# Side-chain swaps in a nanobody against a YCII-related protein

The target is a YCII-related domain-containing protein from Actinomycetes, and the sequence may be just one domain of it.

Target sequence: MPKYLVLFNQEWVPELTDDDVEAARQRTGPLIAEMEAAGVLICAGGLDDSPAVSVDATTGTPVFTDGPYAETKEHLGGFTAIDVPDLDAARYWGGRIAVACGWPQEVRRFQ

Starting nanobody: QVQLQESGGGLVQPGGSLRLSCAASGTISKFAALGWYRQAPGKERELVASIGGTGTTLYAESVEGRFTISRDNVKNTLYLQMNSLKPEDTAMYYCRDFTSGSWGQGTQVTVSS

Folding the sequences together gives this model.
Amino acid sequence: MPKYLVLFNQEWVPELTDDDVEAARQRTGPLIAEMEAAGVLICAGGLDDSPAVSVDATTGTPVFTDGPYAETKEHLGGFTAIDVPDLDAARYWGGRIAVACGWPQEVRRFQ
Amino acid sequence: QVQLQESGGGLVQPGGSLRLSCAASGTISKFAALGWYRQAPGKERELVASIGGTGTTLYAESVEGRFTISRDNVKNTLYLQMNSLKPEDTAMYYCRDFTSGSWGQGTQVTVSS
Repeated sequence: MPKYLVLFNQEWVPELTDDDVEAARQRTGPLIAEMEAAGVLICAGGLDDSPAVSVDATTGTPVFTDGPYAETKEHLGGFTAIDVPDLDAARYWGGRIAVACGWPQEVRRFQ
Repeated sequence: QVQLQESGGGLVQPGGSLRLSCAASGTISKFAALGWYRQAPGKERELVASIGGTGTTLYAESVEGRFTISRDNVKNTLYLQMNSLKPEDTAMYYCRDFTSGSWGQGTQVTVSS
């Protein structure tokens, strides 16, 4: 079956109180479990605040730099990778994820 | 593999009600998400309502408050209760299992005086 990535960038998340964050976790946790039980979940995760490291090897040699890649304006915040029959099924789960999180999501197909 | 068969369509007056059923022949996981689509003449098929394995429901804006989706995992059957029907609800209605990707054959709903 095709694979899809449901993702959001950090910048799409509104300012949340600690209570708002906890409420979102209480909604998303059961949804992830439901998706796992339905056999559609590949993996999911939120990305934490730990310092990023970027690497550029366009010259043929890896060069590592502390922080996100320069020129990046939006930063990945989290994702859900799913294995579903088609785009309509991916839109369904993407919608469920967007409702549970409370912020926008983007659905993209794997090659 | 799941085979799906819709029933319960028919001709009703505006304001009337119908209850659609979708019987599955085969194993549907109780965790599978299920849905109802409709296709009116000359239009693309659209999702009308869906229900997840835990009972979470979603509705298209055009039917919210009028339609109710439900499932009976013992009978392996999906339902759509359609109330306050309008001529715009006239369409072929299809059920779907989002896990297997299976479709039913459809049942016609016609709302006309």

The site spans helical residues E34, A37, A38, D88, A89, Y92, W93, R96 and V99, and loop residues V40, P85 and D86. Numbering runs sequentially along each chain, without an antibody scheme, and both chains have an R96. All structures and outcomes here are computed, and none comes from an experiment.

Each mutant is made from and compared with the reference, the best design so far, which is initially the starting nanobody.

## A33Y

Problem. What does A33Y do in the binder's CDR1?

Solution. The mutant is predicted to bind worse. Binder A33 rests against target Y92 and W93, whereas the tyrosine version has no reliable pose. Another ring probably cannot fit beside those aromatics.

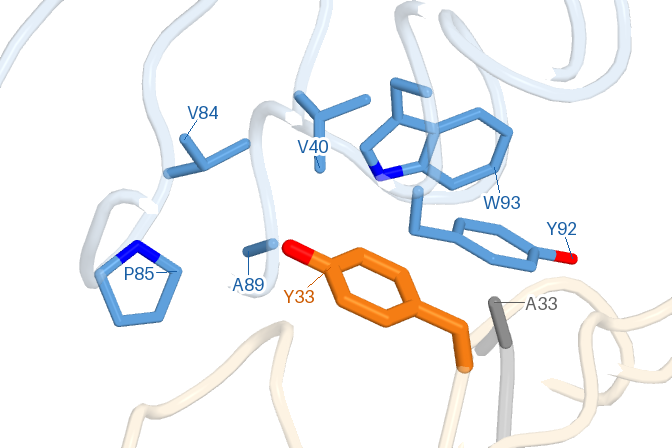
Binder A33Y by target Y92 and W93, with the old side chain gray, the new one orange and target residues blue, as in all close-ups. Each close-up shows one of several predicted models, with close polar atoms joined by dashes; some don't hold up in repeat predictions, and the text doesn't count them.

## A33G

Problem. How does A33G fare at the same position?

Solution. Computed binding goes down, and the complex cannot be placed with confidence. Glycine removes the methyl group that meets target Y92 and W93. Together with A33Y, this suggests a space that needs filling, but only by something small.

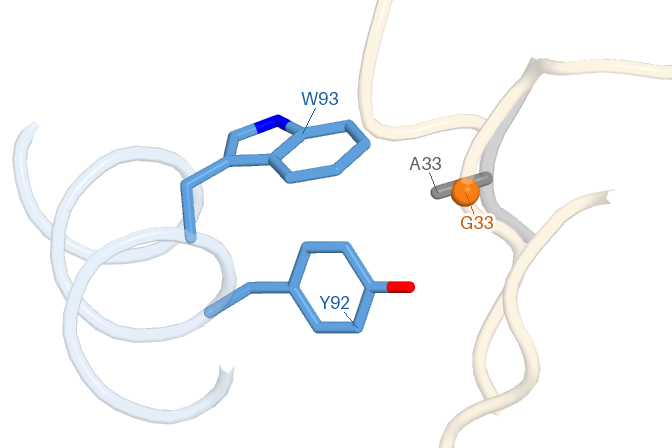
Binder A33G with target Y92 and W93.

## F98Y+G101L

Problem. What follows from F98Y+G101L in the binder's CDR3?

Solution. The score is about level, so the reference stays. Binder Y98 lies against target A89 and Y92, as phenylalanine does. Binder G101 only grazes target P85, while leucine packs against P85 and D86, and binder L58 also reaches target Y92. These added contacts bring no net predicted gain.

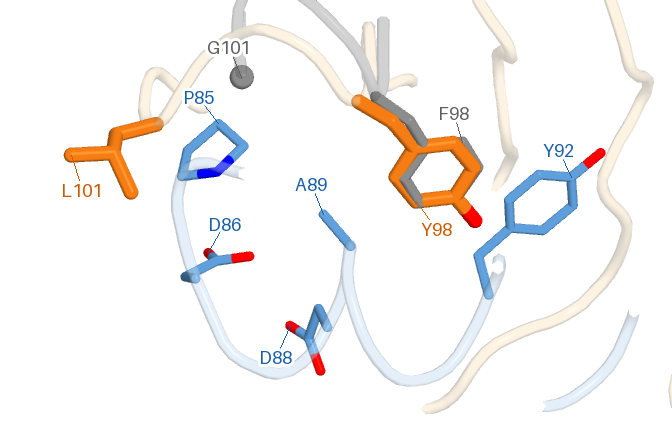
Binder F98Y+G101L with target P85, D86, D88, A89 and Y92.

## F98D

Problem. What happens with F98D, an acid in the binder's CDR3?

Solution. The modelled interface deteriorates, leaving no dependable pose. Aspartate gives up the ring that covers target A89 and Y92, and would put negative charge near target D88. Either could account for the loss.

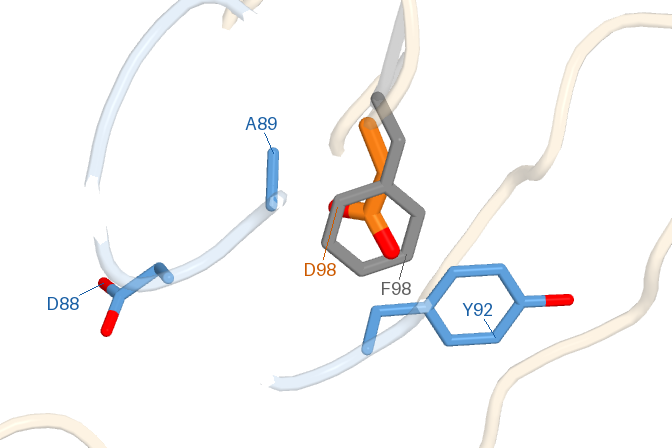
Binder F98D, laid onto the earlier design's pose, with target D88, A89 and Y92.

## G52F

Problem. How does the binder's CDR2 respond to G52F?

Solution. This mutant is inferior by the score. Binder G52 sits at the edge of contact with target E34, Y92 and R96, and with phenylalanine the docking becomes uncertain. The gap may be too narrow for a ring.

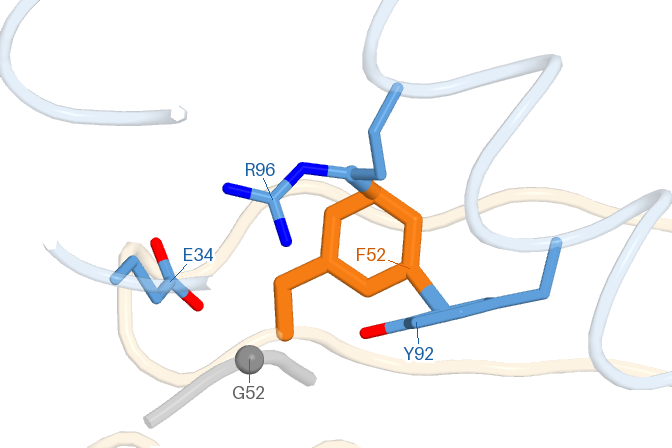
Binder G52F with target E34, Y92 and R96.

## R96S

Problem. What is the effect of R96S in the binder's CDR3?

Solution. Computed binding drops. Binder R96 forms a salt bridge with target D86, and the serine mutant has no trustworthy pose. Being short and neutral, serine presumably cannot replace that link.

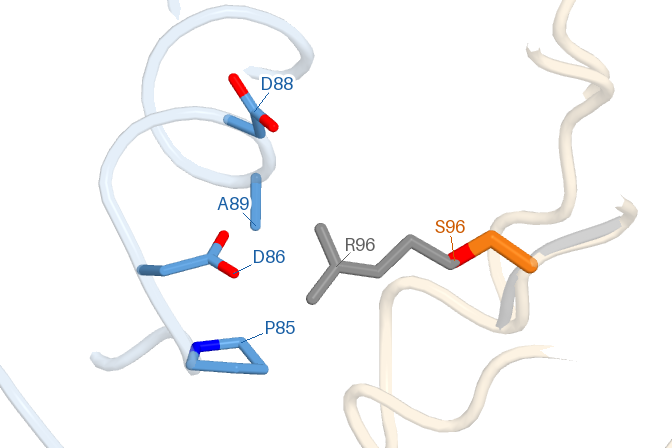
Binder R96S, laid onto the earlier design's pose, with target P85, D86, D88 and A89.

## F31M

Problem. Does F31M in the binder's CDR1 change the prediction?

Solution. Predicted binding is essentially unchanged, and the reference is kept. Binder F31 covers target A37 and A38, while methionine retains only A37. A flexible hydrophobic chain seems adequate against this alanine surface.

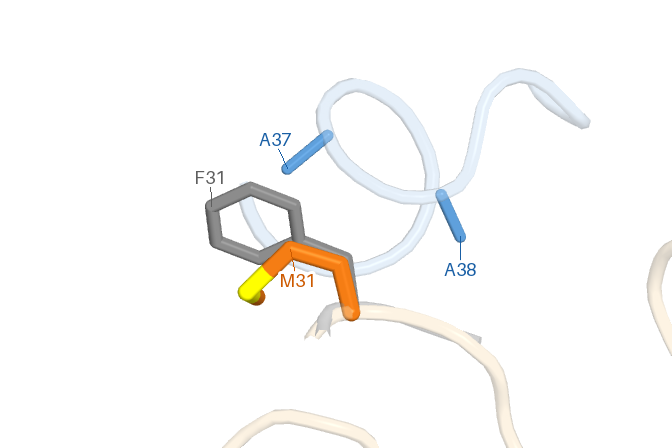
Binder F31M with target A37 and A38.

## G52W+G101I

Problem. How does G52W+G101I, spanning the binder's CDR2 and CDR3, compare?

Solution. It is predicted to bind worse and has no convincing pose. The original glycines only brush the target, G52 at E34, Y92 and R96, and G101 at P85. Given G52F, tryptophan is the likelier cause, although isoleucine's share cannot be separated.

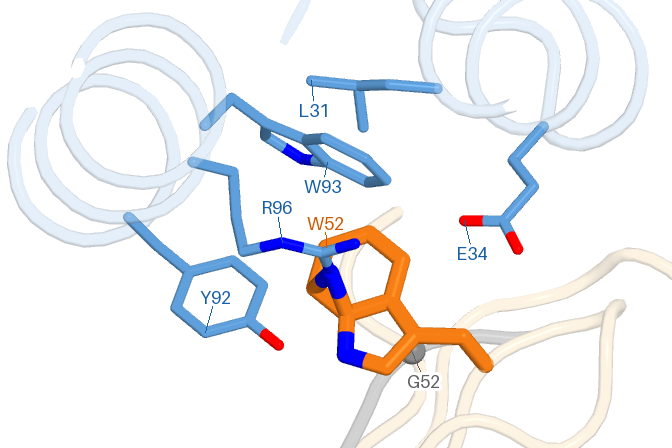
Binder G52W with target L31, E34, Y92, W93 and R96.

## R96N

Problem. What does R96N do in the binder's CDR3?

Solution. The modelled interface deteriorates, and the nanobody's placement is uncertain. Asparagine can donate hydrogen bonds, but lacks the reach and charge of arginine's salt bridge to target D86. Polarity alone appears insufficient.

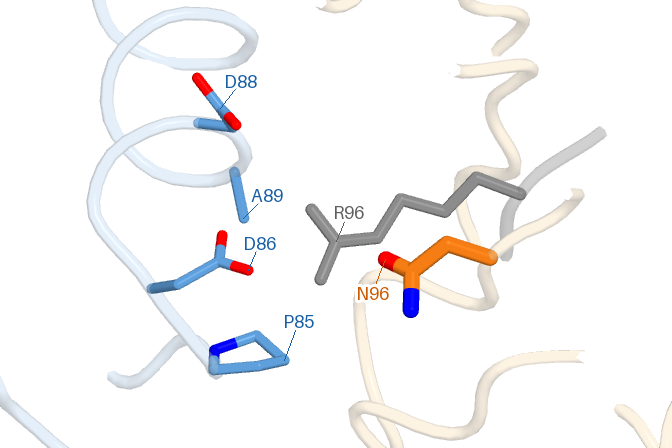
Binder R96N with target P85, D86, D88 and A89.

## R96S+S100G

Problem. What results from combining R96S+S100G in the binder's CDR3?

Solution. Computed binding goes down, with no reliable pose. The pair removes the charge facing target D86 and a serine that skims target P85. R96S alone already gives a loss, so we learn only that S100G does not rescue it.

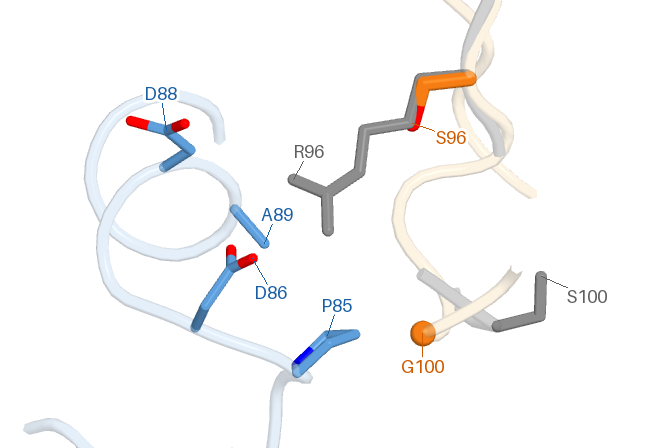
Binder R96S+S100G, laid onto the earlier design's pose, with target P85, D86, D88 and A89.

## G52D

Problem. How does G52D fare in the binder's CDR2?

Solution. The mutant is inferior by the score and docks without confidence. Where glycine grazes target E34, Y92 and R96, aspartate might pair with the arginine, but might also be repelled by the glutamate. Crowding would explain this result and those of the aromatic swaps alike.

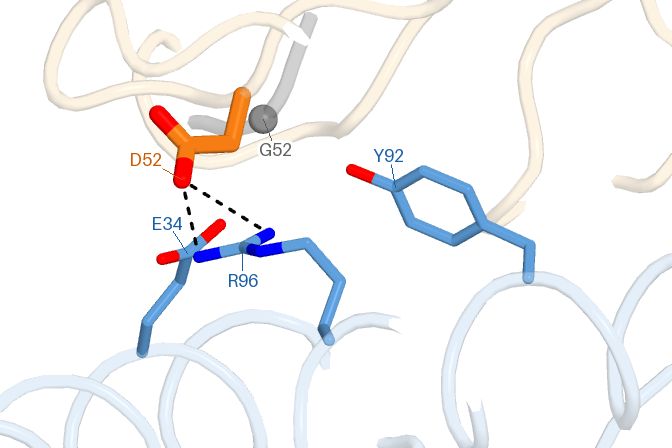
Binder G52D with target E34, Y92 and R96.

## T56D

Problem. What about T56D, further along the binder's CDR2?

Solution. Computed binding holds about steady, and the swap is not kept. Threonine's packing against target R96 becomes a salt bridge, while binder T54 stops packing against target E34. That loss, or the cost of stripping water from the charges, may offset the new pairing.

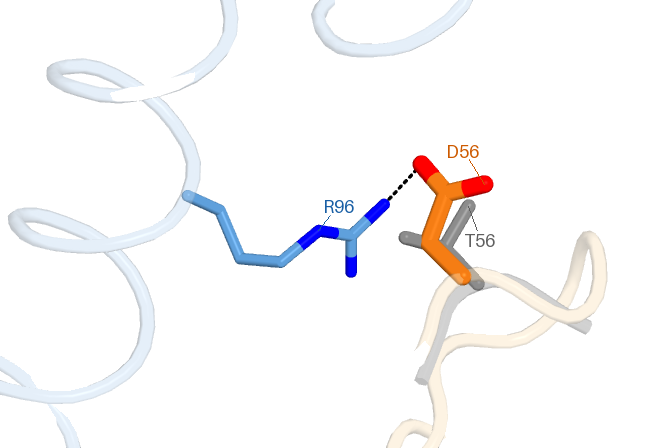
Binder T56D with target R96.

## F31Y+T99Y

Problem. What does F31Y+T99Y do in the binder's CDR1 and CDR3?

Solution. The pair is predicted to bind worse. In the reference, binder F31 lies on target A37 and A38, and binder T99 lightly touches target M1, A38 and P85. The mutant has no dependable pose. Added bulk near target A38 may be responsible, but neither swap is tested alone.

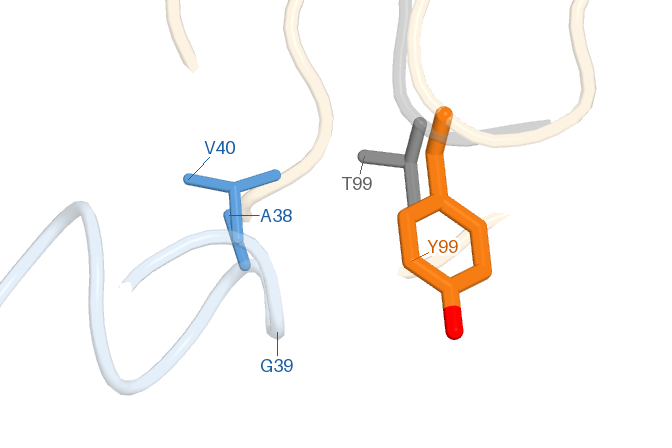
Binder T99Y with target A38, G39 and V40.

## T56V+T99N

Problem. How does T56V+T99N in the binder's CDR2 and CDR3 compare?

Solution. The score hardly moves, so the reference stands. Valine packs against target R96 as threonine does, suggesting that the hydroxyl is dispensable. At binder position 99, glancing contacts with target M1, A38 and P85 become equally light ones with A38, V40 and P85.

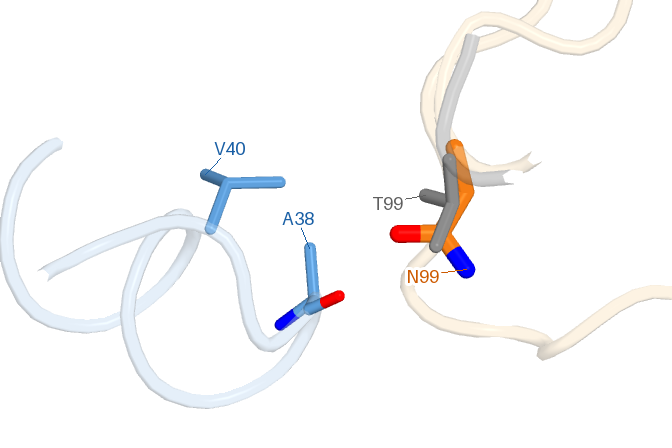
Binder T99N with target A38 and V40.

## G52Y

Problem. What is the outcome of G52Y in the binder's CDR2?

Solution. Computed binding falls, and no credible pose emerges. Like the other replacements, tyrosine seems unable to occupy glycine's place beside target E34, Y92 and R96. The loop may also need a backbone shape that glycine adopts most easily.

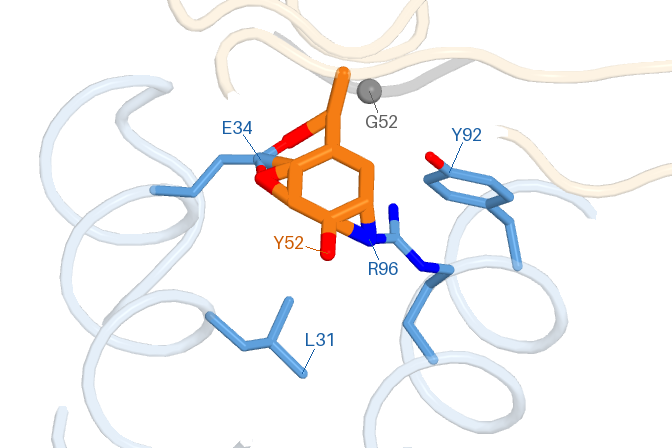
Binder G52Y with target L31, E34, Y92 and R96.

## G101P

Problem. What happens with G101P in the binder's CDR3?

Solution. The mutant is predicted to bind far better and becomes the reference. Proline packs against target P85, which glycine only grazes, and binder R96 gains a salt bridge to target D88. Leucine also reaches P85 in F98Y+G101L without a net gain, so proline may help chiefly by stiffening the loop in a suitable shape.

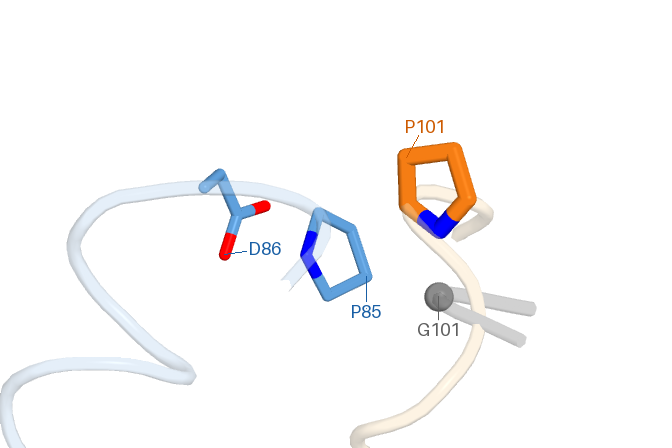
Binder G101P with target P85 and D86.

## G53S

Problem. With G101P in place, what does G53S do in the binder's CDR2?

Solution. The modelled interface improves, and G53S joins the reference. Serine keeps glycine's backbone hydrogen bond to target E34. Meanwhile binder T54 loses its packing against target E34, and binder R96 its bridge to target D88. The contacts do not explain the gain, though serine may steady the loop.

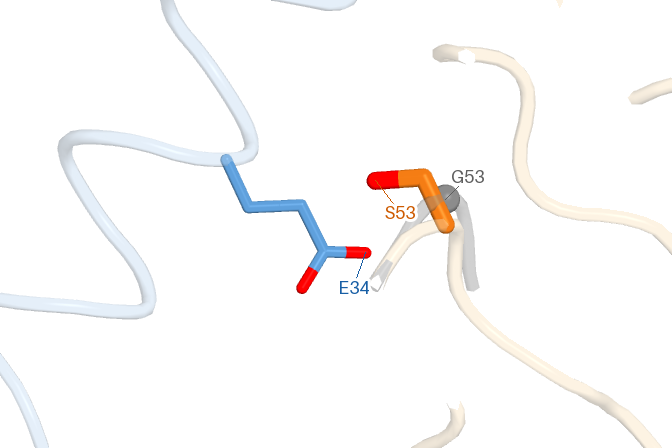
Binder G53S with target E34.

## R96K+T99N

Problem. On the G53S+G101P reference, how does R96K+T99N in the binder's CDR3 fare?

Solution. It is superior by the score, and both swaps are kept. Lysine preserves the salt bridge to target D86. Asparagine replaces threonine's faint contacts at target M1, A38 and P85 with a hydrogen bond to the A38 backbone, and binder F98 now also packs against target D88. That hydrogen bond is absent in T56V+T99N, so it may depend on the surrounding swaps. Neither change can take the credit alone.

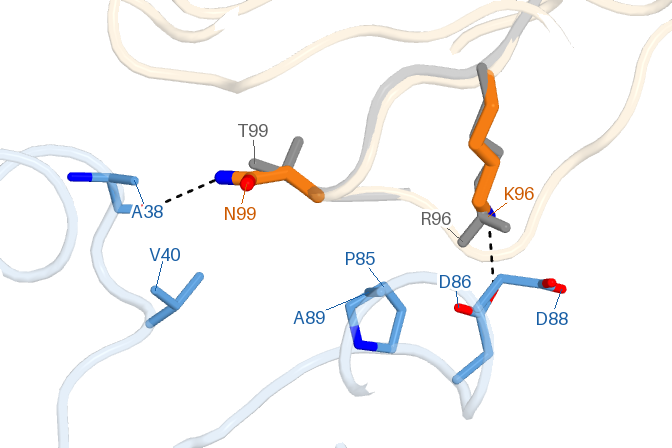
Binder R96K+T99N with target A38, V40, P85, D86, D88 and A89.

## The resulting design

The best design carries G53S+R96K+T99N+G101P. It is predicted to bind far better than the starting nanobody, and its interface is modelled with confidence.

Final sequence: QVQLQESGGGLVQPGGSLRLSCAASGTISKFAALGWYRQAPGKERELVASIGSTGTTLYAESVEGRFTISRDNVKNTLYLQMNSLKPEDTAMYYCKDFNSPSWGQGTQVTVSS

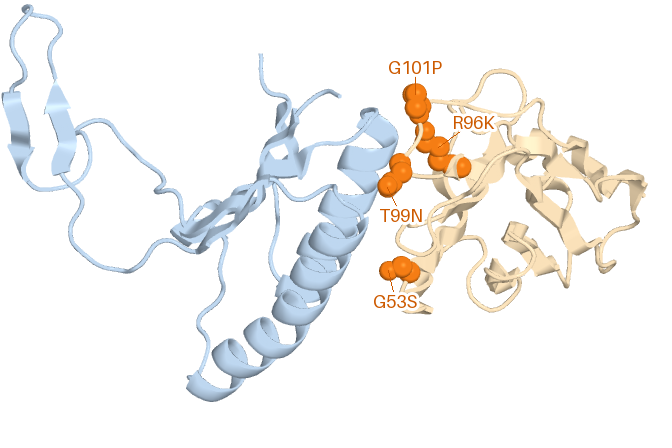
The final complex, with the target pale blue, the binder pale orange and the side chains that differ from the start as orange spheres.

## What this target wants from a binder

The predictions favor close packing on the target's A89, Y92 and W93 patch. Binder position 33 suits alanine over glycine or tyrosine, and position 98 suits an aromatic ring over an acid. Binder S50 adds packing on target Y92, and framework residues Y37 and W103 lie against target D88, though none of these three is varied.

Opposite target D86, the models prefer a long, positive side chain at binder position 96, either arginine or lysine. Proline at binder position 101, against target P85, gives the largest predicted gain. Asparagine at binder position 99 can hydrogen-bond to the target's A38 backbone, although its separate value is unproven.

In CDR2, the predictions favor glycine at 52 and serine at 53, with the S53 backbone and T54 hydrogen-bonding to target E34. Binder positions 56 and 58 pack against target R96, and 56 tolerates threonine, valine or aspartate. Binder position 31 accepts phenylalanine or methionine against target A37.

The predictions argue against aromatics or aspartate at binder position 52, short neutral residues at 96, and the F31Y+T99Y pair. They also caution against assuming that an extra contact, even a salt bridge, will raise computed binding.